# Heavy-chain and light-chain changes in an antibody Fv against TFIIH subunit TFB5

The surface covered by the binder centers on a target strand, I8 to S11, flanked by the lysines K3 and K6, the neighboring strand residues L34, D35 and H38, and the helix residues V16, V46, K50, V53 and E54. It is a mixed surface: greasy along the strand, positively charged at one end, with scattered acids. The target is the TFB5 subunit of general transcription and DNA repair factor IIH from Wallemia, a complex that opens DNA for transcription and repair. Structures and outcomes alike are computed here; no binding is measured.

Target sequence: MVKASKGILISCDPAVKQIILNLNDRKRFIIQDLDLQHILVSPDSVQTIKFEVEKELERNTFQILD

The binder is an antibody Fv, numbered sequentially along each chain.

Starting design: VH: QVQLVQSGAEVKKPGSSVKVSCKASGGNFREYLFSWVRQAPGQGLEWMGWILPIGGITNYAQKFQGRVIITADESSNTAYMELNSLKSEDTAVYYCAKESVVIIINDYGFDLTYDEIWGQGTMVTVSS VL: DIVLTQTPLSLPVSLGDQASISCRSSQSLLDSNGNSYLHWYLQKPGQSPKLLIYKASNRYSGVPDRFSGSGSGTDFTLKISRVEAEDLGVYFCSQDLLFGYETFGAGTKLELK

Computed backbone of the complex, before any changes:
Amino acid sequence: MVKASKGILISCDPAVKQIILNLNDRKRFIIQDLDLQHILVSPDSVQTIKFEVEKELERNTFQILD
Amino acid sequence: QVQLVQSGAEVKKPGSSVKVSCKASGGNFREYLFSWVRQAPGQGLEWMGWILPIGGITNYAQKFQGRVIITADESSNTAYMELNSLKSEDTAVYYCAKESVVIIINDYGFDLTYDEIWGQGTMVTVSS
Amino acid sequence: DIVLTQTPLSLPVSLGDQASISCRSSQSLLDSNGNSYLHWYLQKPGQSPKLLIYKASNRYSGVPDRFSGSGSGTDFTLKISRVEAEDLGVYFCSQDLLFGYETFGAGTKLELK
């Protein structure tokens, strides 16, 4: 059994979830990938995730990406 | 506006089991983390375990491992705590508490929500 | 287990007094970002506990500013600048640093002299 631990539950659409999954390749912060719209992440990663997602959303506002 | 309503008081004999319910009204039940905490008369608070329904993820305090089962029923918006092999020292008020540690990310940014609500408590008396 | 030790266990006061309650953790409650996962609750007679302070020093929504929390790592303090009648009850510290495990202090009863 994988150790279950409290984290921060991120609720987002699948496109945003993919951004977060891509960030996890560089920094390991995902505790559990739950479903298409939910990820449980470590609490100390929230500021980094917020910064990088906001940065990607600003880029996507000016460029249409998948 | 989320409220937690627990089942009524129970009187049990040693060796039996009790199952306490905690019904949530409103909100997004499967995204809430539900904790169970008990308080013996005149004593402090003792955490028993928690469940995150959206993954069936549970964790139990070592003291209760093997005696406690925490479950959630999404169709009825109800969390349950079952304590087996009851002893007189299990006489306590049993609380459920919900916390929302969810960050909602949408196309317009981050919606951080935090909320913590406690049920009214359920008195369980174990006596011969 | 992370043990939280509260002092005093009973604190008699007069209305208008300043009150100070201590909580000491057997282990550091700091995360990698410098947050201390120590929280304060008030339980009034006949009621369930209510959150007052989270992460050592942050007042929960609706909590009056006469309540303040301080400390980091292992030593924490809750202060009430001017005690009011609605502040009477039992104060608990709690920690949830290890996300599979929570513990509570034994409580401090704030009561009238």

In the starting model, heavy-chain CDR-H3 lies along the target strand, with V101, I103 and I105 forming backbone-to-backbone hydrogen bonds to it. Heavy-chain E99 and light-chain D96 and E102 form salt bridges with target K6, while heavy-chain R30 pairs with target D35. Each variant below is compared with the reference, the best predicted design so far.

## 1. Heavy-chain I104→T

This variant changes I104, in CDR-H3, to threonine. It is computed to be on a par with the reference, which stays as it is. I104 makes only marginal contact with target S11, and T104 does the same. Elsewhere, heavy-chain I54 gains contact with target L34. With so little touching the target at position 104, the side chain's polarity probably matters little.

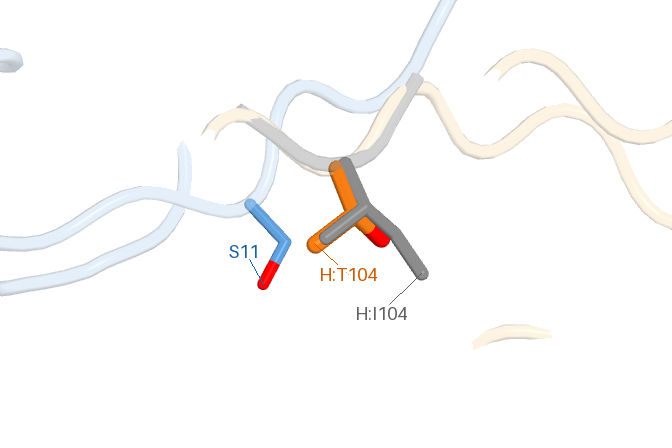
Close-up of heavy-chain I104→T beside target S11, with the old side chain in gray, the new one in orange and the target in blue. Each close-up shows one of several predicted models, with close polar atoms joined by dashes; the text goes by what most predictions agree on, which may be fewer bonds.

## 2. Heavy-chain E31→G

The change here is E31, in CDR-H1, to glycine. The variant is predicted to bind worse, and the reference is kept. E31 rests against target L9 and hydrogen-bonds to target H38; G31 has no reliably modelled contact. Glycine has no side chain to replace either interaction, which is a likely reason for the drop.

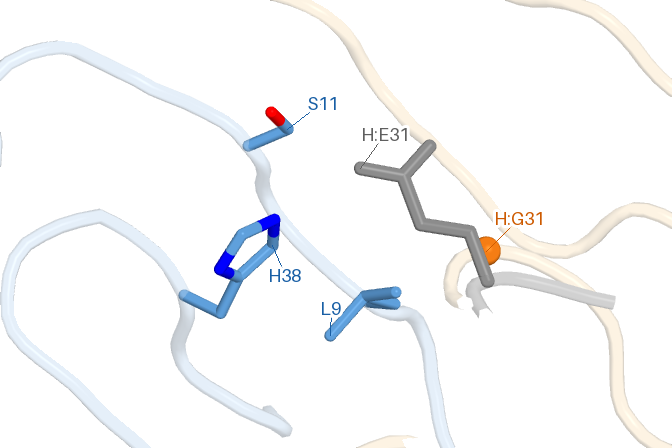
Close-up of heavy-chain E31→G near target L9, S11 and H38.

## 3. Heavy-chain I103→M

In the middle of CDR-H3, I103 becomes methionine. Computed binding goes up, and the variant becomes the reference. The backbone hydrogen bonds to target L9 and S11 persist. I103 sits against target I8 and V46, whereas M103 contacts I10 and V46. Heavy-chain L52 also gains contact with target L40, and heavy-chain L112 with target I8. The longer, flexible methionine may suit this greasy patch better.

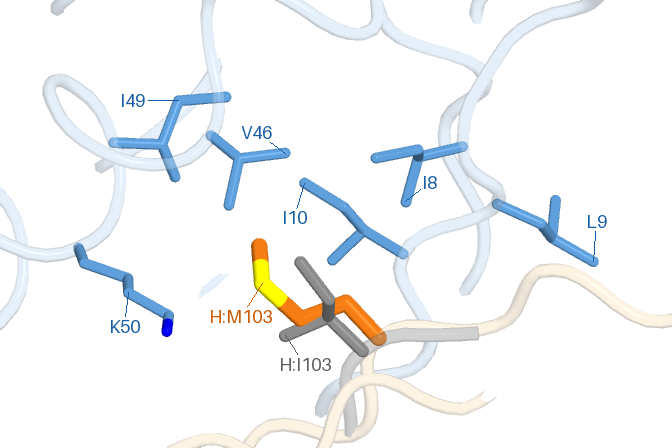
Close-up of heavy-chain I103→M among target I8, L9, I10, V46, I49 and K50.

## 4. Heavy-chain I54→V/M103→L/I104→T

Three heavy-chain changes come together: I54→V in CDR-H2, and M103→L and I104→T in CDR-H3. The variant outperforms the reference in silico and replaces it. V54 keeps the contacts of I54 with target L9 and H38. L103 keeps its backbone bonds and its contact with target I10 but gives up V46, and T104 still only grazes S11. Heavy-chain E31 gains a hydrogen bond to target S11 and contact with H38. In exchange, heavy-chain L52 leaves target L40, and light-chain N33 loses its hydrogen bond to the backbone of D44. The gain cannot be assigned to any one change.

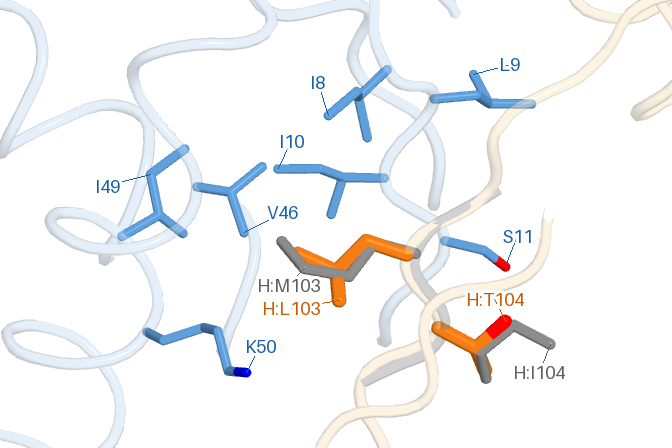
Close-up of heavy-chain M103→L and I104→T near target I8, L9, I10, S11, V46, I49 and K50.

## 5. Heavy-chain T104→Q

T104, in CDR-H3, is changed to glutamine. Predicted binding is essentially unchanged, so the reference remains. T104 has only a glancing contact with target S11; Q104 lies against S11 and hydrogen-bonds to both its side chain and its backbone. Heavy-chain L52 also regains target L40. The contacts alone do not explain why these additions bring no computed benefit.

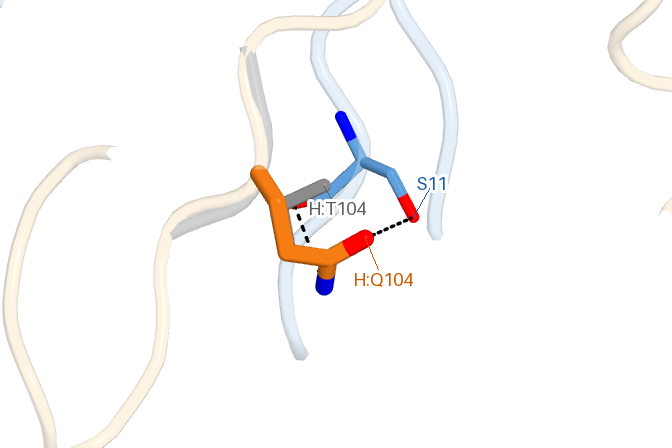
Close-up of heavy-chain T104→Q beside target S11.

## 6. Heavy-chain V54→I

This variant restores isoleucine at position 54, in CDR-H2. It is computed to perform about as well as the reference, which is retained. V54 touches target L9 and H38; I54 touches L34 and H38. Heavy-chain L52 gains target L40, while E31 loses its hydrogen bond to S11. Both side chains are greasy and similar in size, so this spot plausibly accepts either.

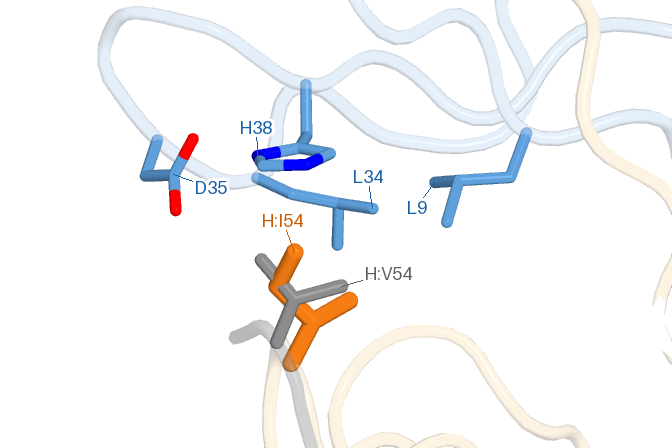
Close-up of heavy-chain V54→I near target L9, L34, D35 and H38.

## 7. Heavy-chain I57→L/Y114→R and light-chain Y54→R

The heavy chain takes I57→L in CDR-H2 and Y114→R in CDR-H3, and the light chain takes Y54→R in the framework. Together they make a poorer predicted binder, and none is carried forward. L57 keeps the contacts of I57 with target Q32 and L34. Heavy-chain Y114 covers target V2 and K3, and light-chain Y54 covers M1, V2 and K3 with a hydrogen bond to the backbone of M1; neither arginine holds a lasting contact. The pose shifts, and heavy-chain E116 loses its salt bridge with target K3. Two positive side chains placed near K3 are a plausible cause, though the three changes are not separated.

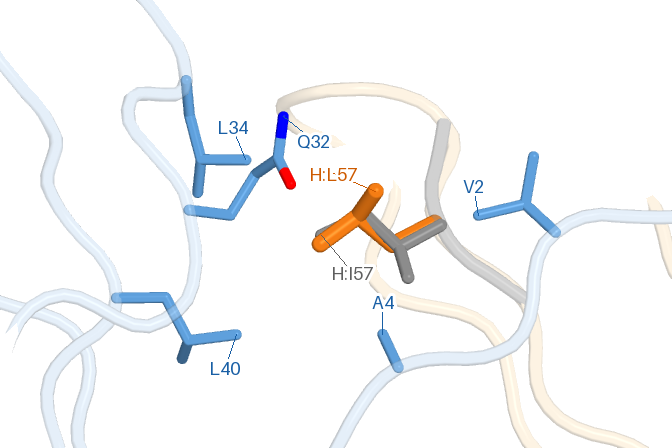
Close-up of heavy-chain I57→L, with the old binder laid onto the new pose, near target V2, A4, Q32, L34 and L40.

## 8. Heavy-chain E31→D

E31, in CDR-H1, becomes aspartate. The variant is predicted to bind far worse, and the reference stands. E31 lies against target L9 and H38 and hydrogen-bonds to S11 and H38; D31 only brushes L9. Heavy-chain Y32 picks up target G7 and L9, but V54 lets go of L9. Aspartate keeps the charge on a shorter side chain, so lost reach is the likely problem.

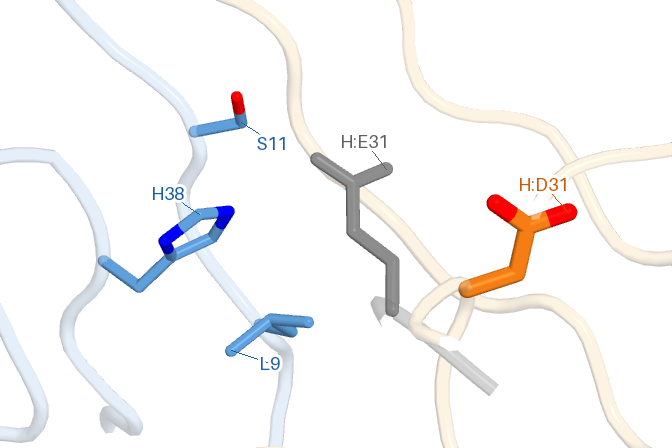
Close-up of heavy-chain E31→D near target L9, S11 and H38.

## 9. Heavy-chain I105→L

Here I105, in CDR-H3, is changed to leucine. The variant underperforms in silico, leaving the reference in place. The backbone hydrogen bond to target S11 survives, as does contact with V16, but L105 no longer reaches I10. Heavy-chain Y114 gains a hydrogen bond to target K3. Leucine is as greasy as isoleucine, so the difference probably lies in side-chain shape.

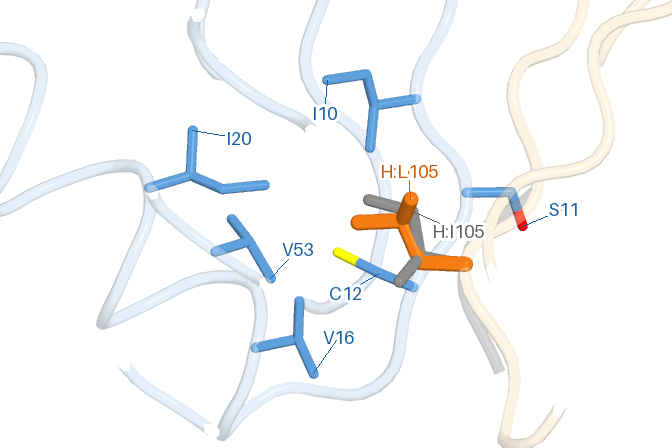
Close-up of heavy-chain I105→L near target I10, S11, C12, V16, I20 and V53.

## 10. Heavy-chain E99→K

The change reverses the charge at E99, in CDR-H3. It is computed to be unfavorable, and the reference is unchanged. E99 forms a salt bridge with target K6; K99 finds no stable partner. The pose shifts: heavy-chain L33 and W50 leave K6 and V101 leaves A4, while heavy-chain V54 gains L34 and light-chain N33 and L98 gain contacts with P43 and G7. Repulsion between two lysines is a likely reason.

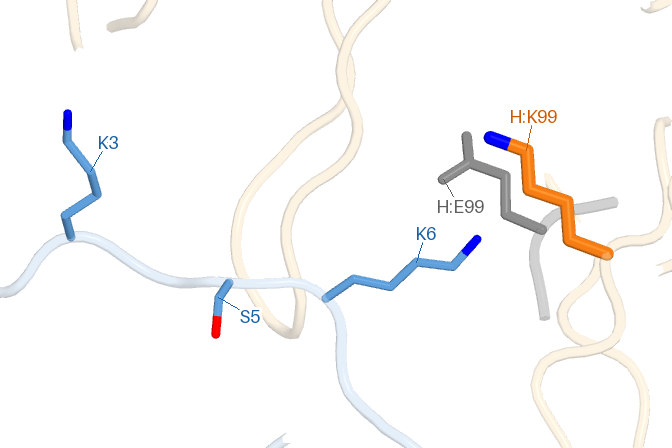
Close-up of heavy-chain E99→K near target K3, S5 and K6.

## 11. Heavy-chain Y114→F

Y114, late in CDR-H3, loses its hydroxyl and becomes phenylalanine. The variant is predicted to bind better and becomes the reference. Y114 rests against target V2 and K3; F114 keeps V2 but not K3. The ring appears to be the useful part beside greasy V2, although the contact list itself shows no gain.

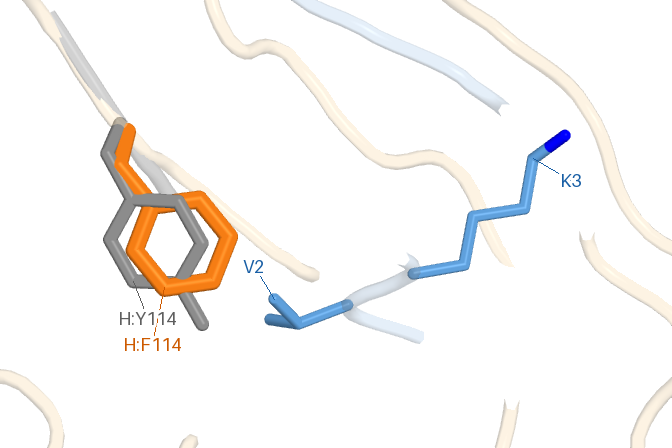
Close-up of heavy-chain Y114→F near target V2 and K3.

## 12. Heavy-chain V102→I

V102, in CDR-H3, is enlarged to isoleucine. No clear difference is predicted, and the reference is kept. Both side chains lie against target L9, and no other contact changes. One extra carbon on an already greasy side chain seems to add little here.

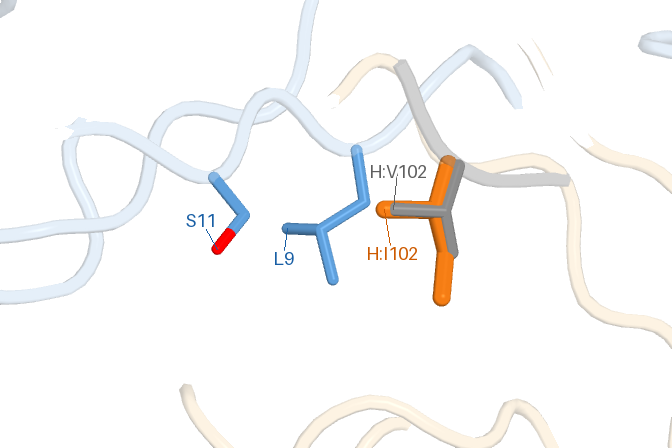
Close-up of heavy-chain V102→I near target L9 and S11.

## 13. Heavy-chain E31→D

The aspartate change in CDR-H1 returns, now alongside F114. Computed binding goes down, and the reference holds. E31 again touches target L9 and H38 and hydrogen-bonds to S11 and H38, while D31 makes only faint contact with L9 and H38. Shorter reach remains the likely explanation.

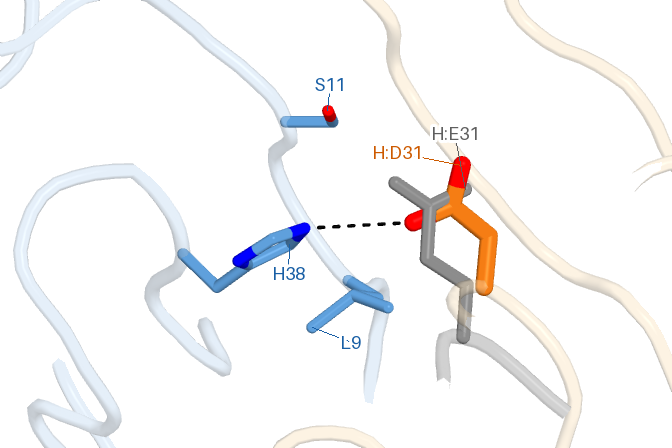
Close-up of heavy-chain E31→D, with F114 present, near target L9, S11 and H38.

## 14. Heavy-chain E99→H/L103→I/E116→Y

All three changes fall in CDR-H3. The variant is a much poorer predicted binder, and the reference is retained. H99 loses the salt bridge of E99 with target K6. I103 keeps the backbone bonds to L9 and S11 but trades I10 for I8 and V46. Position 116 has no steady contact before or after. The pose shifts, and heavy-chain F114 and light-chain Y54 both leave target V2. Losing the acid opposite K6 may contribute, but the shares are not separable.

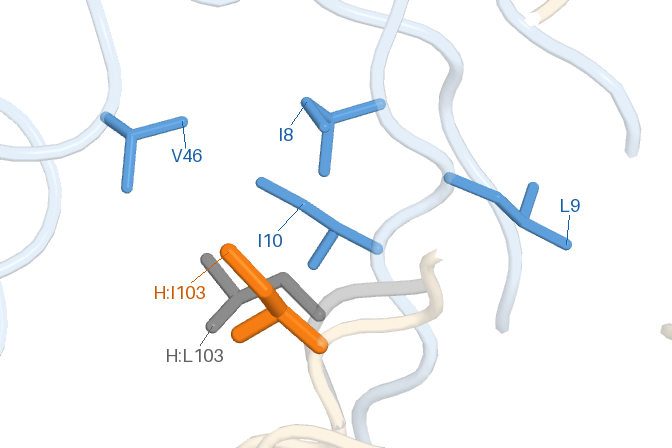
Close-up of heavy-chain L103→I near target I8, L9, I10 and V46.

## 15. Heavy-chain I105→N

I105, in CDR-H3, becomes asparagine. The variant is predicted to bind worse than the reference, which stays. The backbone hydrogen bond to target S11 and contact with V16 remain, but C12 replaces I10 as a neighbor. Heavy-chain L103 gains target K50. A polar side chain is probably a poor match for this greasy pocket.

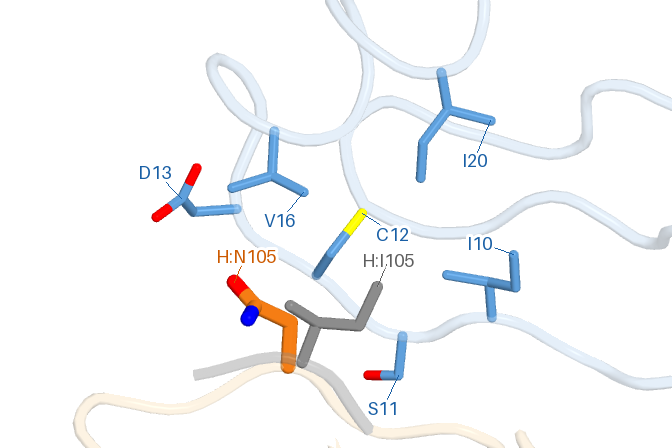
Close-up of heavy-chain I105→N near target I10, S11, C12, D13, V16 and I20.

## 16. Heavy-chain L103→F and light-chain H39→M/F99→N

The heavy chain takes L103→F in CDR-H3; the light chain takes H39→M in CDR-L1 and F99→N in CDR-L3. The combination falls far below the reference in silico and is dropped. F103 keeps the backbone bonds and I10 and adds target V46 and K50. M39 gains K3, whereas N99 loses a faint contact with S5. Heavy-chain I105 leaves I10. The larger ring at 103 may crowd its neighbors, but no single change can be blamed.

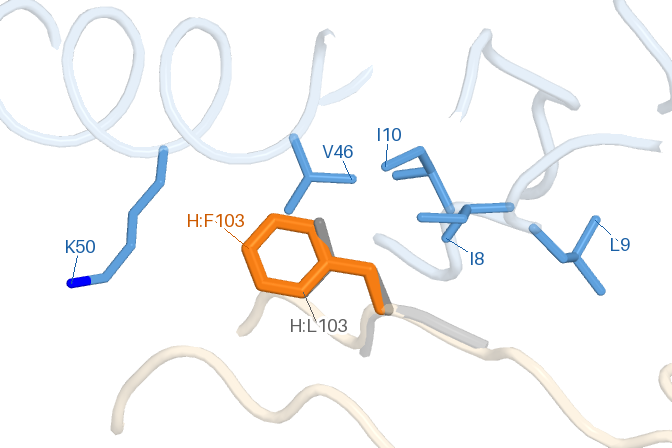
Close-up of heavy-chain L103→F near target I8, L9, I10, V46 and K50.

## 17. Light-chain D96→Y

D96, in CDR-L3, becomes tyrosine. The variant is computed to be strongly unfavorable, so the reference stands. D96 makes slight contact with target K3; Y96 brushes K3, A4, S5 and K6 without settling on any. Heavy-chain W50 loses its contact with K6. Removing a negative charge near two lysines is a plausible cause.

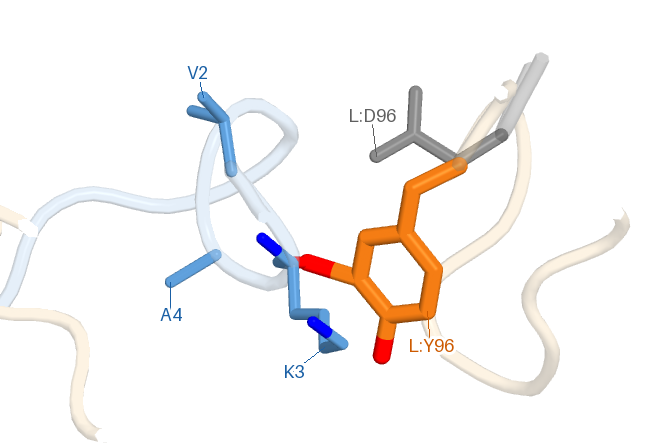
Close-up of light-chain D96→Y near target V2, K3 and A4.

## The best predicted design

The overall best is the variant of section 11, which carries heavy-chain I54→V, I103→L, I104→T and Y114→F relative to the start. It is predicted to bind far better than the starting design, with moderate confidence in its modelled interface.

Final design: VH: QVQLVQSGAEVKKPGSSVKVSCKASGGNFREYLFSWVRQAPGQGLEWMGWILPVGGITNYAQKFQGRVIITADESSNTAYMELNSLKSEDTAVYYCAKESVVLTINDYGFDLTFDEIWGQGTMVTVSS VL: DIVLTQTPLSLPVSLGDQASISCRSSQSLLDSNGNSYLHWYLQKPGQSPKLLIYKASNRYSGVPDRFSGSGSGTDFTLKISRVEAEDLGVYFCSQDLLFGYETFGAGTKLELK

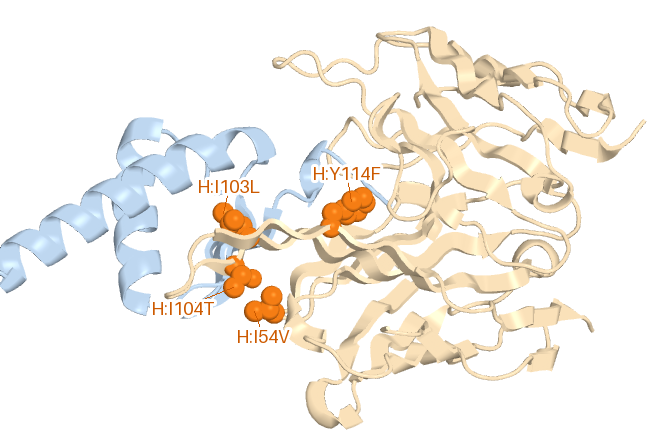
The whole final complex, with the target in pale blue, the binder in pale orange and the side chains that differ from the start as orange spheres.

## What this target wants from a binder

The predictions favor a CDR-H3 that runs along target strand I8 to S11 with greasy side chains facing it. Heavy-chain position 105 favors isoleucine: leucine and asparagine both lose target I10 and both fare worse. At 103, methionine improves on isoleucine in the starting background. Leucine appears in a better combination, while isoleucine and phenylalanine appear in much poorer ones, so their own effects remain uncertain.

Acids facing the lysines look valuable. Heavy-chain E99 pairs with target K6, and lysine there is unfavorable; histidine fails only in company. Light-chain D96 is also best left acidic. In CDR-H1, heavy-chain position 31 favors glutamate, whose length reaches S11 and H38; glycine and aspartate both do worse.

Beside target V2, heavy-chain position 114 favors an aromatic ring, with phenylalanine ahead of tyrosine. Arginine there is best avoided near K3, though it is tested only alongside other changes. Some positions are forgiving: valine and isoleucine are about equal at heavy-chain 54 and at 102, and position 104 accepts isoleucine, threonine or glutamine with little predicted effect. Added contacts, as Q104 shows, do not guarantee a better prediction.